A Minibinder on an HTH RpiR-Type Domain, One Swap at a Time

The target is an HTH rpiR-type domain-containing protein from Rhodobacterales, and the binder is a designed protein of 90 residues. Domains of this type are typically found in bacterial proteins that bind DNA and regulate genes.

Target sequence: MPPDPRTDAPVSLLRRLHEAYAILPGRERLVADTILNAPAEMAVWSASELAGLAGTSNATVSRLVQRLGYRSFEDARQDARRLRETGSPLFMKGSAPMAASHGEVLRAEAGIIEATLAQLDAEVMQQAARALAEARQVRLLGFRNSRFLADYLTAQLAQLRADVAPLALEGQTLAEGIAGIGQGDVVVLIGLRRRPARFGQLVRLLAERGAKLLLVADKGLREAPAYATWTLTCAVETDLPLDSYVGVMTVLRLLASDTAEALGDAALHHLNEVETLRDTLSELEQAR

Starting binder: GYAADLTVFNEDGEKLEVNPEDFKFMDAESAEEALWEAIDLALKQNGVTGDLIIPLDENGKAKVLVRSDVDLDEIREFYFDITAVEVEDN

This is the structural model for those sequences.
């Protein structure tokens, strides 16, 4: 009885290929080369398409994937799909070169803004902005590539109202920040792909403290939205290397603008107080 | 090189026709490789292709599953009695 490859092989497709490469028979090596030259396409190829591209039989494709420890080609393809969904650079759509013209990049960025705005729910935006205006305090958190996005919104909101700060203050741990969160608070979490392993547990923990949660995420986030009060979904994936954040930045700017509108005269009063203090403290160089 | 001798039945028990002259695999590096190539060729001669799942048993009999490239829920079954022997190219 043949072994069940799935129980013996928790390792990723690409690692299995690299580890087995030296011992592959000649025809199986042709299939392996085809996969390694375009790993992202493995998520979309059929077995027959891969065989055709490699110049081999379907049997050769099947022998390779079973040698790698998969039960079938479909099982190997699902592994590639999982890696692509997590945003791994090796499984990005297409075999795009690392270099792209400015025109290609600008078109991709415009497309990201367009896709993000097309899925933006105006009522969710209004409700979130009203909550930010009315909250006892606003605390913001972003991880990895989302950290600068959270800092941007923190800075924008701090000009419009008091009691705006990062959730994880410098000099404190995240636990100290969470301990201060309760009813009447709004926490903004920016969780774009390649998220920390425990991101969903964090969202749930904050929800259990009674705060309202605004989640800014990409479409790949599955469980955390169920615990959030509002979710704003942003497009980040392009056909080029590296994710794009211009869509997220646009949403954050719109959110700050809507919050200013919800605050009304209170935002103007706060801005005037900040500007008066800046003048008193001589924080900015005077033009003359 | 290798030559394969086989019979194949669909799941209804009907014997499928193959061209016995086509089952010589001079580029195969092992008997196992020749068996897999023979299975694939026999299915293709009968218009069947897709993702092959071949759990061979020790007696040269195999229940071969073929998943359609188009409808991933469509899986057909075929039953092989197959041997491969090494042959020399004269």
């Amino acid at each position: 009885m043949p072994p069940d490859p799935r129980t013996d092989a928790p390792v990723s497709l690409l690692r299995r290929l690299h580890e087995a490469y030296a011992i592959l028979p000649g025809r199986e090596r042709l299939v392996a080369d085809t996969i390694l030259n375009a790993p992202a396409e493995m998520a979309v190829w059929s077995a027959s398409e891969l065989a055709g591209l490699a110049g081999t039989s379907n049997a050769t494709v099947s022998r390779l994937v079973q040698r790698l420890g998969y039960r079938s080609f479909e099982d190997a393809r699902q592994d590639a799909r999982r890696l692509r969904e997590t945003g791994s650079p090796l499984f990005m759509k297409g075999s795009a070169p690392m270099a792209a013209s400015h025109g290609e990049v600008l078109r991709a960025e415009a497309g990201i803004i367009e896709a993000t705005l097309a899925q933006l729910d105006a009522e969710v935006m209004q409700q979130a902005a009203r909550a930010l205006a009315e909250a006892r305090q606003v605390r913001l958190l972003g991880f990895r590539n989302s950290r600068f996005l959270a800092d941007y919104l923190t800075a924008q909101l701090a000009q419009l109202r008091a009691d705006v700060a990062p959730l994880a203050l410098e000099g404190q741990t995240l636990a100290e920040g969470i301990a201060g969160i309760g009813q009447g608070d709004v926490v903004v979490l920016i969780g774009l792909r390649r998220r920390p392993a425990r991101f969903g547990q964090l969202v749930r923990l904050l929800a259990e403290r009674g705060a309202k949660l605004l989640l800014v995420a990409d479409k790949g986030l599955r469980e955390a939205p169920a615990y959030a009060t509002w979710t704003l979904t942003c497009a980040v994936e392009t056909d080029l290397p590296l994710d794009s954040y211009v869509g997220v930045m646009t949403v954050l700017r719109l959110l700050a603008s809507d919050t200013a509108e919800a605050l009304g005269d209170a935002a103007l009063h706060h801005l005037n107080e900040v500007e008066t203090l800046r003048d008193t403290l001589s924080e900015l160089e005077q033009a003359r | 090189g290798y030559a394969a001798d086989l019979t194949v039945f669909n799941e209804d028990g009907e014997k499928l026709e193959v061209n016995p002259e086509d089952f010589k695999f001079m580029d195969a590096e092992s008997a196992e490789e020749a068996l897999w190539e023979a299975i694939d060729l026999a299915l293709k001669q009968n218009g069947v292709t897709g993702d092959l799942i071949i759990p061979l048993d020790e007696n040269g009999k195999a229940k071969v599953l073929v998943r359609s490239d188009v409808d991933l829920d469509e899986i057909r079954e075929f039953y092989f009695d197959i041997t491969a022997v090494e042959v020399e190219d004269n």

Every structure and every outcome below comes from computation; nothing here has been measured in a laboratory.

In the starting model, the binder lays its first helix and its second strand against the target, with loops filling in around them. The helix brings a row of acids. Binder Glu32 forms a salt bridge with target Arg63, binder Glu33 does the same with target Arg27, and binder Glu37 hydrogen-bonds to target Ser57 and Thr60. Among them sits binder Trp36, packed on target Ala59, Ser62, Arg63 and Gln66. Binder Asp27, in a loop before the helix, also pairs with target Arg27. On the strand side, binder Asp51, Leu52 and Ile53 meet target residues that include Ala59, Ser62, Ser72 and Phe73, while binder Asp69 reaches target Ser46 and Ser48 from a loop. Each step below tests a swap on the running best, which at first is this starting design.

Consider glutamate 37 to glutamine in the binder's first helix. The glutamate hydrogen-bonds to target Ser57 and Thr60. Does the swap raise, lower or preserve binding to the target?

Prediction: it lowers it, by a large margin, so the starting design remains the running best. Gln37 makes only slight contact with target Arg27 and Ala59, and both hydrogen bonds are gone. The swap removes a negative charge close to an arginine, which may be part of the cost.

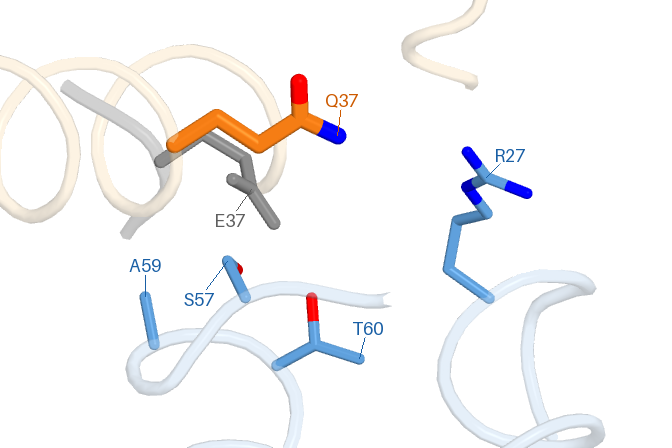
Glutamate 37 to glutamine, with the old side chain in gray, the new one in orange and target Arg27, Ser57, Ala59 and Thr60 in blue. In every panel, a dashed line is a polar contact in that particular model; the text counts only contacts that most of the models share.

Which better describes the glycine 50 to tyrosine variant: a stronger binder than the running best, or a weaker one? Gly50 lies in a binder loop, where its backbone hydrogen-bonds to target Asn58.

Prediction: a much weaker one, and the swap is dropped. Tyr50 does find contacts of its own, packing on target Asn58 and hydrogen-bonding to the backbone of target Ala59. Meanwhile binder Trp36 loses its packing on target Gln66, binder Thr49 its hydrogen bond to target Asn58, and binder Leu52 its packing on target Ala59. A likely reading is that a large side chain is hard to fit where glycine had none.

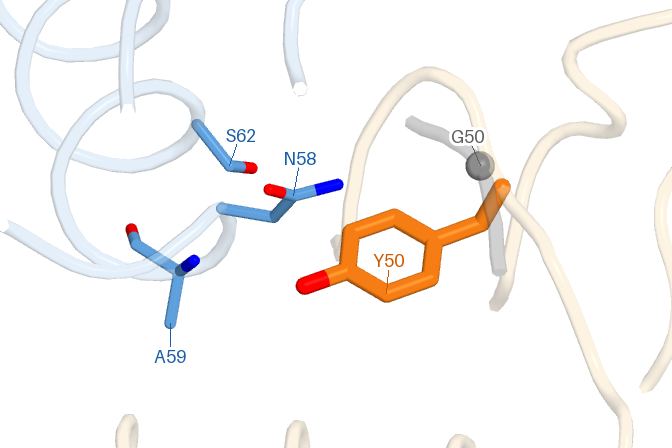
Glycine 50 to tyrosine, with the old binder laid onto the new pose, beside target Asn58, Ala59 and Ser62.

True or false: aspartate 69 to glutamate strengthens binding to the target. Asp69 is in a binder loop, packed on target Ser46 and hydrogen-bonded to target Ser48.

Prediction: true, binding improves, and Glu69 joins the running best. Glu69 packs on both target Ser46 and Ser48, keeps the bond to Ser48, and adds hydrogen bonds to the backbone of target Ala47 and Ser48. The same acid on a longer side chain can plausibly reach more of this polar patch.

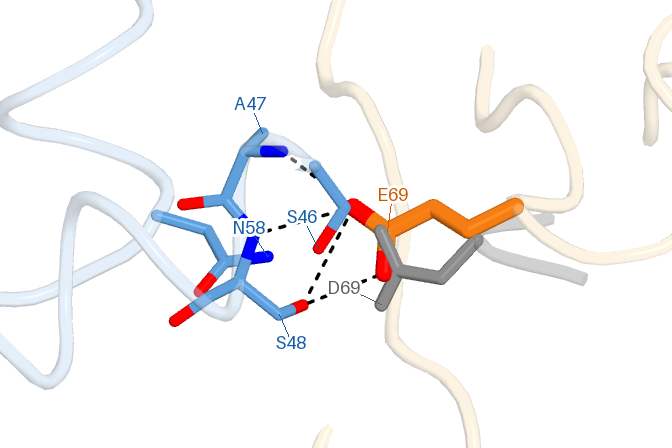
Aspartate 69 to glutamate, with target Ser46, Ala47, Ser48 and Asn58.

Consider glutamate 32 to tyrosine, in the helix. Glu32 packs on target Arg63 and forms a salt bridge with it. Does the swap raise, lower or preserve binding?

Prediction: it lowers it sharply, and Glu32 stays. Tyr32 still packs on target Arg63 and gains a hydrogen bond to target Gln66, but it has no negative charge to offer the arginine. The lost salt bridge is the probable reason, and the new contacts do not appear to make up for it.

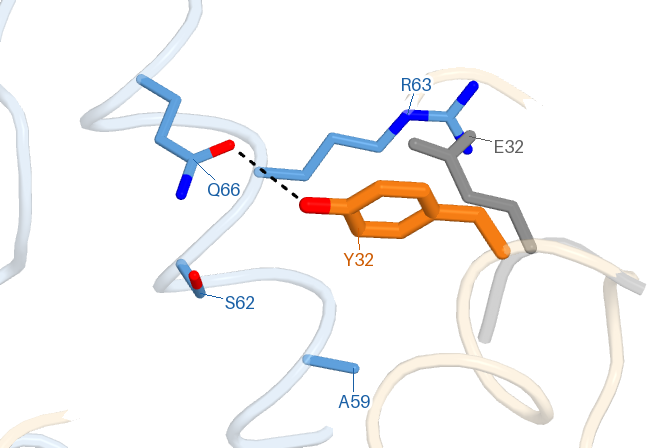
Glutamate 32 to tyrosine, with the old binder laid onto the new pose, beside target Ala59, Ser62, Arg63 and Gln66.

Which better describes the aspartate 40 to glutamine variant: a stronger binder than the running best, or a weaker one? Asp40 sits further along the same helix, packed on target Ala59.

Prediction: a far weaker one, so Asp40 is kept. The model cannot settle on a dependable placement for this variant, which leaves no new contacts to read. Glutamine is longer and uncharged, and either difference might matter; this step cannot separate them.

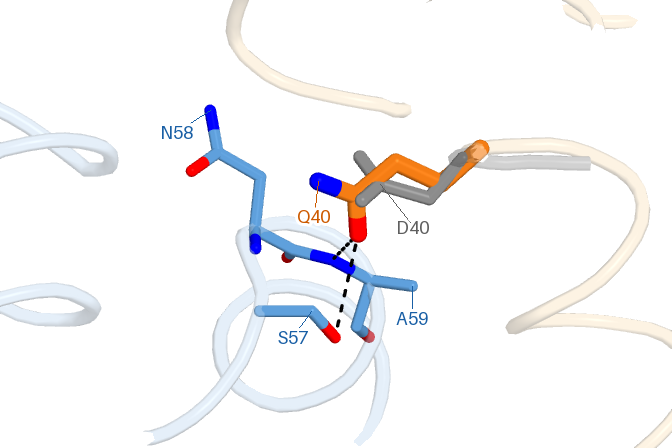
Aspartate 40 to glutamine, with target Ser57, Asn58 and Ala59.

True or false: aspartate 51 to glutamate strengthens binding to the target. Asp51 is on the binder's second strand, packed on target Phe73, with its side chain hydrogen-bonded to the backbone of target Phe73 and Glu74.

Prediction: false; binding gets weaker, and the running best is unchanged. Glu51 packs on target Ser72 and Phe73 and keeps the bond to the backbone of Phe73, but the one to Glu74 is lost. Binder Thr49 also loses its hydrogen bond to target Asn58. Since the charge is the same, the extra length is the likely problem.

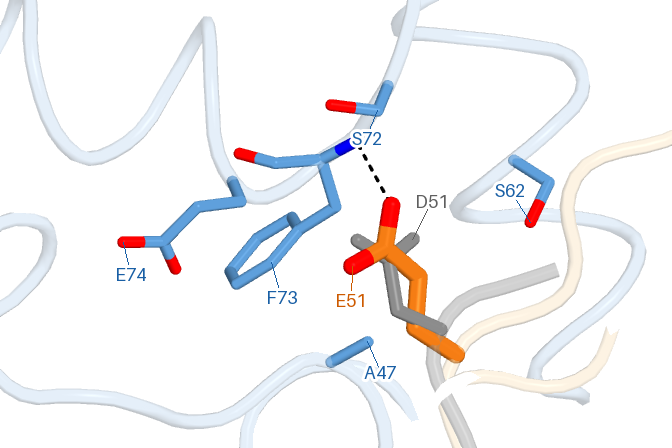
Aspartate 51 to glutamate, with target Ala47, Ser62, Ser72, Phe73 and Glu74.

Consider glutamate 32 to aspartate, a return to the helix position that faces target Arg63. Glu32 both packs on that arginine and pairs with its charge. Does the shorter acid raise, lower or preserve binding?

Prediction: it raises it, and Asp32 enters the running best. The salt bridge to target Arg63 remains, though the packing on it does not. Elsewhere, the backbone of binder Asp27 gains a hydrogen bond to target Arg27, and binder Asp40 gains one to the backbone of target Ala59. Keeping the negative charge fits the result, but the contacts do not establish why the shorter acid should do better.

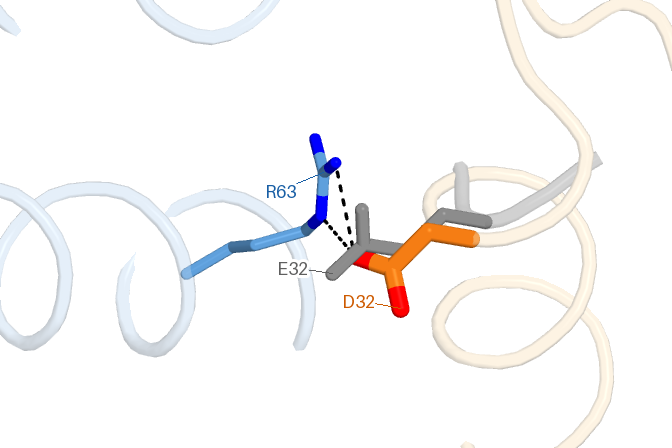
Glutamate 32 to aspartate, facing target Arg63.

Which better describes a double swap, aspartate 27 to glutamate with glutamate 74 to isoleucine, both in binder loops: a stronger binder than the running best, or a weaker one? Asp27 holds target Arg27 through a salt bridge and a backbone hydrogen bond. The binder's own Glu74 has no steady contact with the target.

Prediction: a weaker one, and neither swap is kept. Glu27 only grazes target Arg27, and Ile74 remains out of contact, while binder Arg67 now packs on the target's Glu74. The weakened hold on Arg27 may contribute, but the two swaps were made together, so neither can be blamed alone.

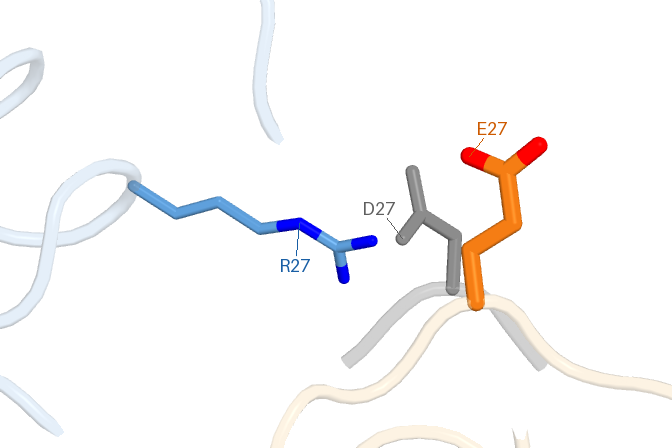
Aspartate 27 to glutamate, beside target Arg27.

True or false: proline 55 to aspartate together with serine 68 to asparagine strengthens binding to the target. Pro55 is on the second strand and Ser68 is in a loop; neither has a steady contact with the target.

Prediction: true, binding improves, and both swaps are carried forward. Asp55 and Asn68 do not touch the target steadily either. Binder Asp40 gains a hydrogen bond to the backbone of target Asn58, while the backbone of binder Asp27 loses its bond to target Arg27. These contacts do not explain the gain, nor does the step show which swap matters.

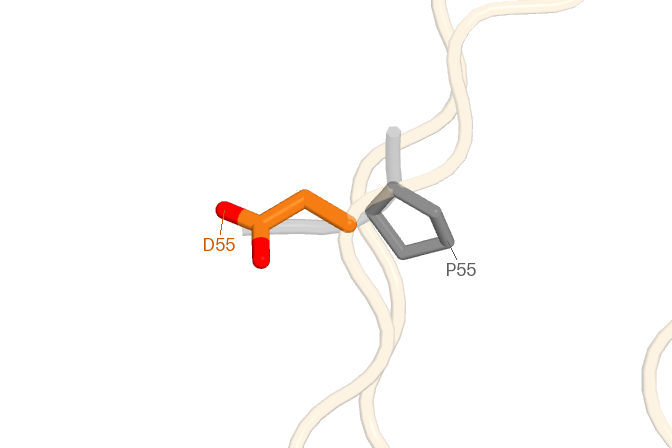
Proline 55 to aspartate, a position with no target residue close enough to be drawn.

Consider leucine 72 to valine, in a binder loop. Leu72 lies at the margin, with faint contact to target Glu74 and Arg77. Does the swap raise, lower or preserve binding?

Prediction: it preserves it, roughly, and Leu72 stays in the running best. Val72 has no steady target contact, while the backbone of binder Asp27 regains its hydrogen bond to target Arg27. One greasy side chain has replaced another where little was being touched, so a small effect is unsurprising.

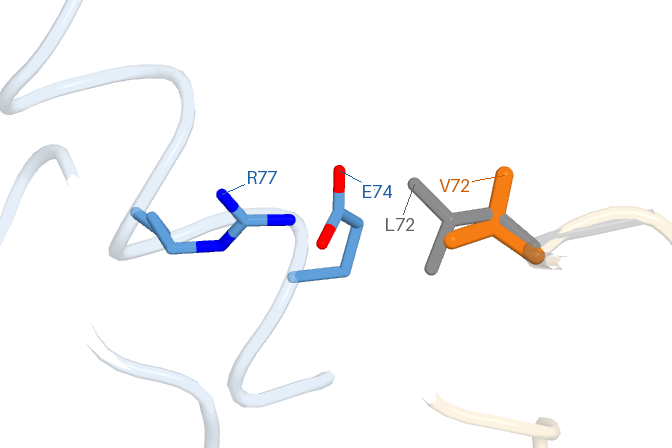
Leucine 72 to valine, near target Glu74 and Arg77.

Which better describes the variant with glutamate 29 to leucine and leucine 52 to isoleucine: a stronger binder than the running best, or a weaker one? Glu29, in a loop, packs on target Pro25 and hydrogen-bonds to the backbone of target Gly26. Leu52, on the second strand, packs on target Asn58 and Ala59, and its backbone bonds to target Ser62.

Prediction: a weaker one, and both original residues stay. Leu29 has only slight contact with Pro25 and Gly26. Ile52 keeps the backbone bond and the packing on Asn58 but loses Ala59. Leucine cannot replace the hydrogen bond made by the glutamate side chain, which may be part of the loss, though the pair does not divide the blame.

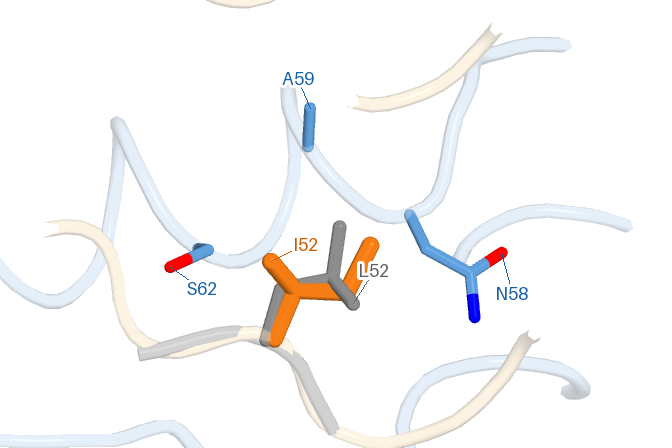
Leucine 52 to isoleucine, with target Asn58, Ala59 and Ser62.

True or false: glutamate 37 to leucine strengthens binding to the target. In the running best, Glu37 still hydrogen-bonds to target Ser57 and Thr60.

Prediction: false; binding is essentially unchanged, and Glu37 is retained. Leu37 gives up both hydrogen bonds but packs on target Arg27. The backbone of binder Asp27 gains a bond to that arginine, while binder Asp40 loses its bond to the backbone of target Asn58. The new packing may offset the lost polar contacts, something the earlier glutamine, with its slight contacts, did not manage.

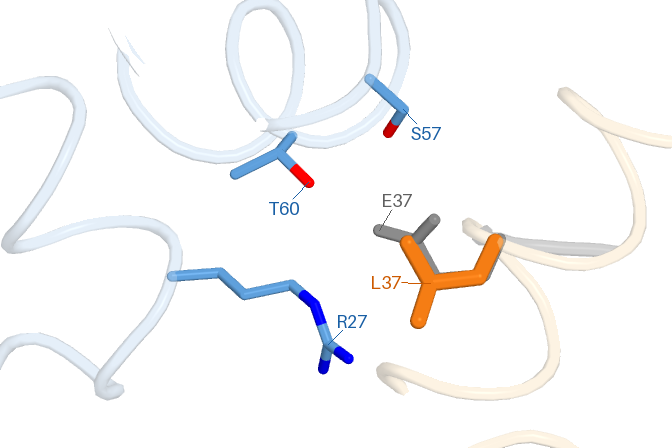
Glutamate 37 to leucine, with target Arg27, Ser57 and Thr60.

Consider glutamate 69 to aspartate, which restores the starting residue in a changed background. Glu69 packs on target Ser46 and Ser48 and hydrogen-bonds to Ser48 and to the backbone of Ala47 and Ser48. Does the swap raise, lower or preserve binding?

Prediction: it preserves it, near enough, and Glu69 stays. Asp69 loses the packing on Ser48 and the bond to Ala47 but keeps the rest, and binder Lys44 gains a hydrogen bond to target Asn58. Both acids seem able to serve this polar patch, so the earlier advantage of the longer one looks dependent on its surroundings.

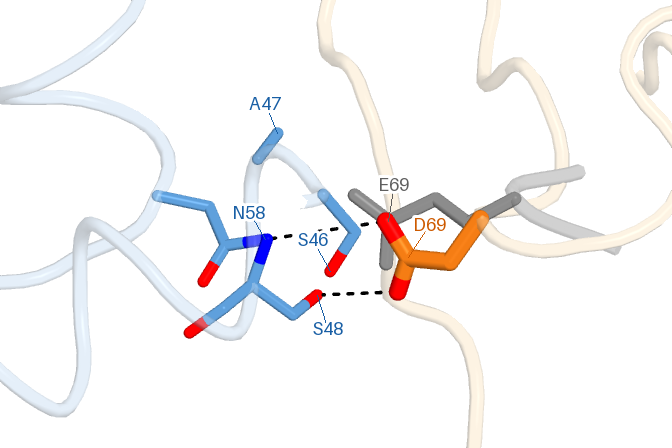
Glutamate 69 to aspartate, with target Ser46, Ala47, Ser48 and Asn58.

Which better describes the variant with glutamate 37 to lysine and glutamate 69 to tyrosine: a stronger binder than the running best, or a weaker one? Glu37 bonds to target Ser57 and Thr60, and Glu69 serves the patch around target Ser46, Ala47 and Ser48.

Prediction: a much weaker one, and both swaps are dropped. The model finds no placement it can trust, so there are no new contacts to interpret. Lysine puts a positive charge near target Arg27, and tyrosine removes an acid from the serine patch. Either could hurt; the step does not say which does.

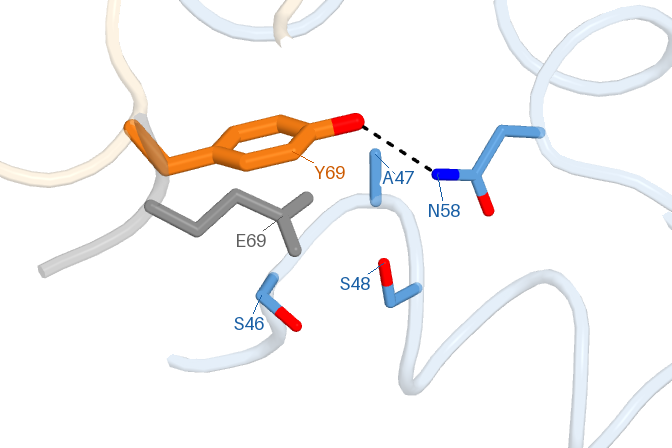
Glutamate 69 to tyrosine, with target Ser46, Ala47, Ser48 and Asn58.

True or false: aspartate 32 to glutamate strengthens binding to the target. Asp32 forms a salt bridge with target Arg63, and the swap brings back the starting residue.

Prediction: false; binding is essentially unchanged, and Asp32 stays. Glu32 keeps the salt bridge and also packs on Arg63. The shared negative charge probably matters more here than the difference in length.

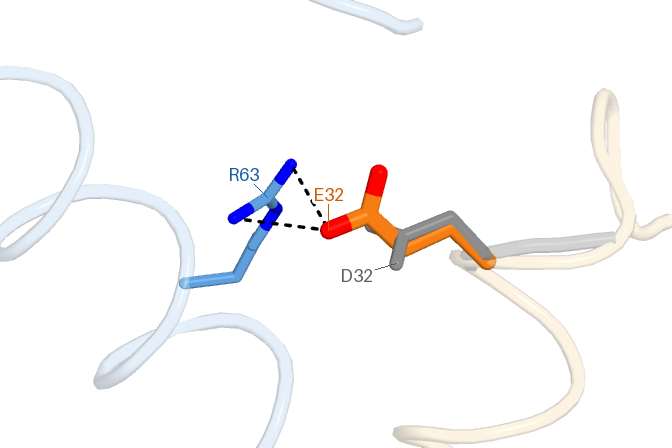
Aspartate 32 to glutamate, facing target Arg63.

Consider glutamate 33 to lysine, next door on the helix. Glu33 forms a salt bridge with target Arg27 and packs on target Arg63. Does the swap raise, lower or preserve binding?

Prediction: it lowers it greatly, and Glu33 stays. Again the model offers no pose worth trusting. The likely reason is charge: a lysine would bring a positive group towards two arginines that had been facing an acid.

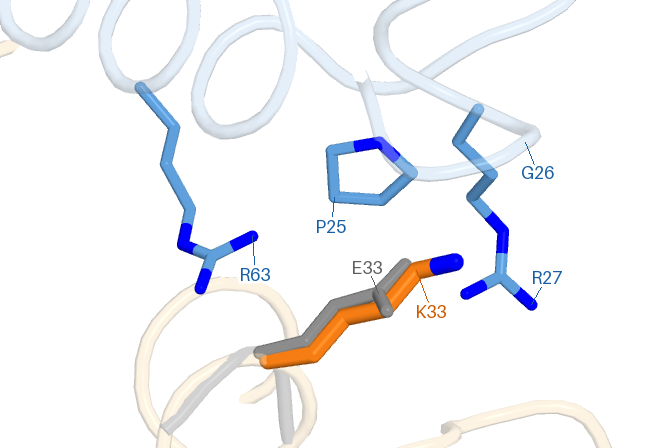
Glutamate 33 to lysine, laid onto the earlier design's pose, with target Pro25, Gly26, Arg27 and Arg63.

Which better describes the variant with aspartate 32 to lysine and glutamate 33 to asparagine: a stronger binder than the running best, or a weaker one? Asp32 pairs with target Arg63; Glu33 pairs with target Arg27 and packs on Arg63.

Prediction: a weaker one, and the running best stands. Lys32 sits close to target Arg63 with the same charge, and Asn33 has no steady contact. Losing both salt bridges plausibly accounts for the drop, though the share owed to each swap is unknown.

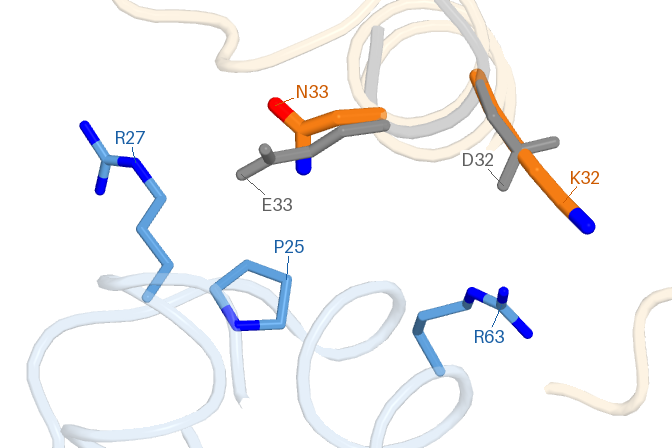
Aspartate 32 to lysine and glutamate 33 to asparagine, with target Pro25, Arg27 and Arg63.

The overall best is therefore the design carrying aspartate 69 to glutamate, glutamate 32 to aspartate, proline 55 to aspartate and serine 68 to asparagine. It is predicted to bind far better than the starting design, with a confidently modelled interface.

Final binder: GYAADLTVFNEDGEKLEVNPEDFKFMDAESADEALWEAIDLALKQNGVTGDLIIDLDENGKAKVLVRNEVDLDEIREFYFDITAVEVEDN

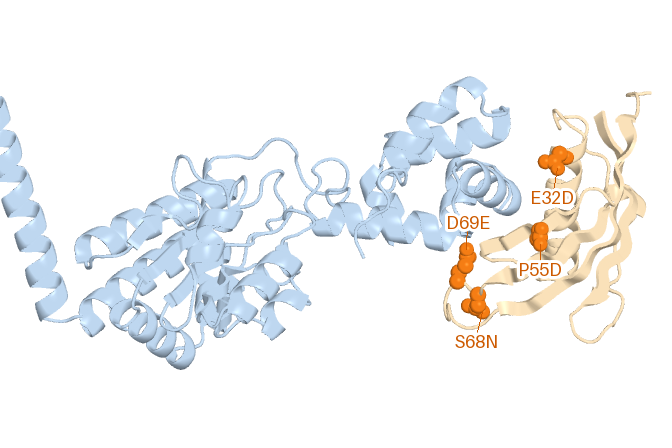
The whole final complex, with the target in pale blue, the binder in pale orange and the side chains that differ from the start as orange spheres.

What does this target want from a binder? The predictions favor acids on the helix facing its arginines. Position 32 accepts aspartate or glutamate opposite target Arg63, while tyrosine is predicted to be much worse. Position 33 favors glutamate near target Arg27 and Arg63, and lysine there is strongly disfavored. Position 37 is less simple: glutamate and leucine score alike in the predictions, glutamine does badly, and lysine fails in company with another swap.

Some positions favor a particular size. Aspartate is preferred to glutamine at 40 and to glutamate at 51, and glycine at 50 is strongly preferred to tyrosine. At 69, an acid of either length suits the serine patch; tyrosine was tried only alongside lysine 37, so its own effect is uncertain. Asp27, Glu29 and Leu52 are worth keeping, with the same caution, because their replacements were tested only in pairs.

Trp36 packs broadly on the target in the final model, and Thr49, Ile53 and Ile54 add contacts, but none of the four was varied. Away from the interface, 72 tolerates valine, and the pair at 55 and 68 helps in the predictions for reasons the contacts do not show. Above all, the predictions advise against placing positive charge beside target Arg27 and Arg63, or bulk where the binder has only a glycine.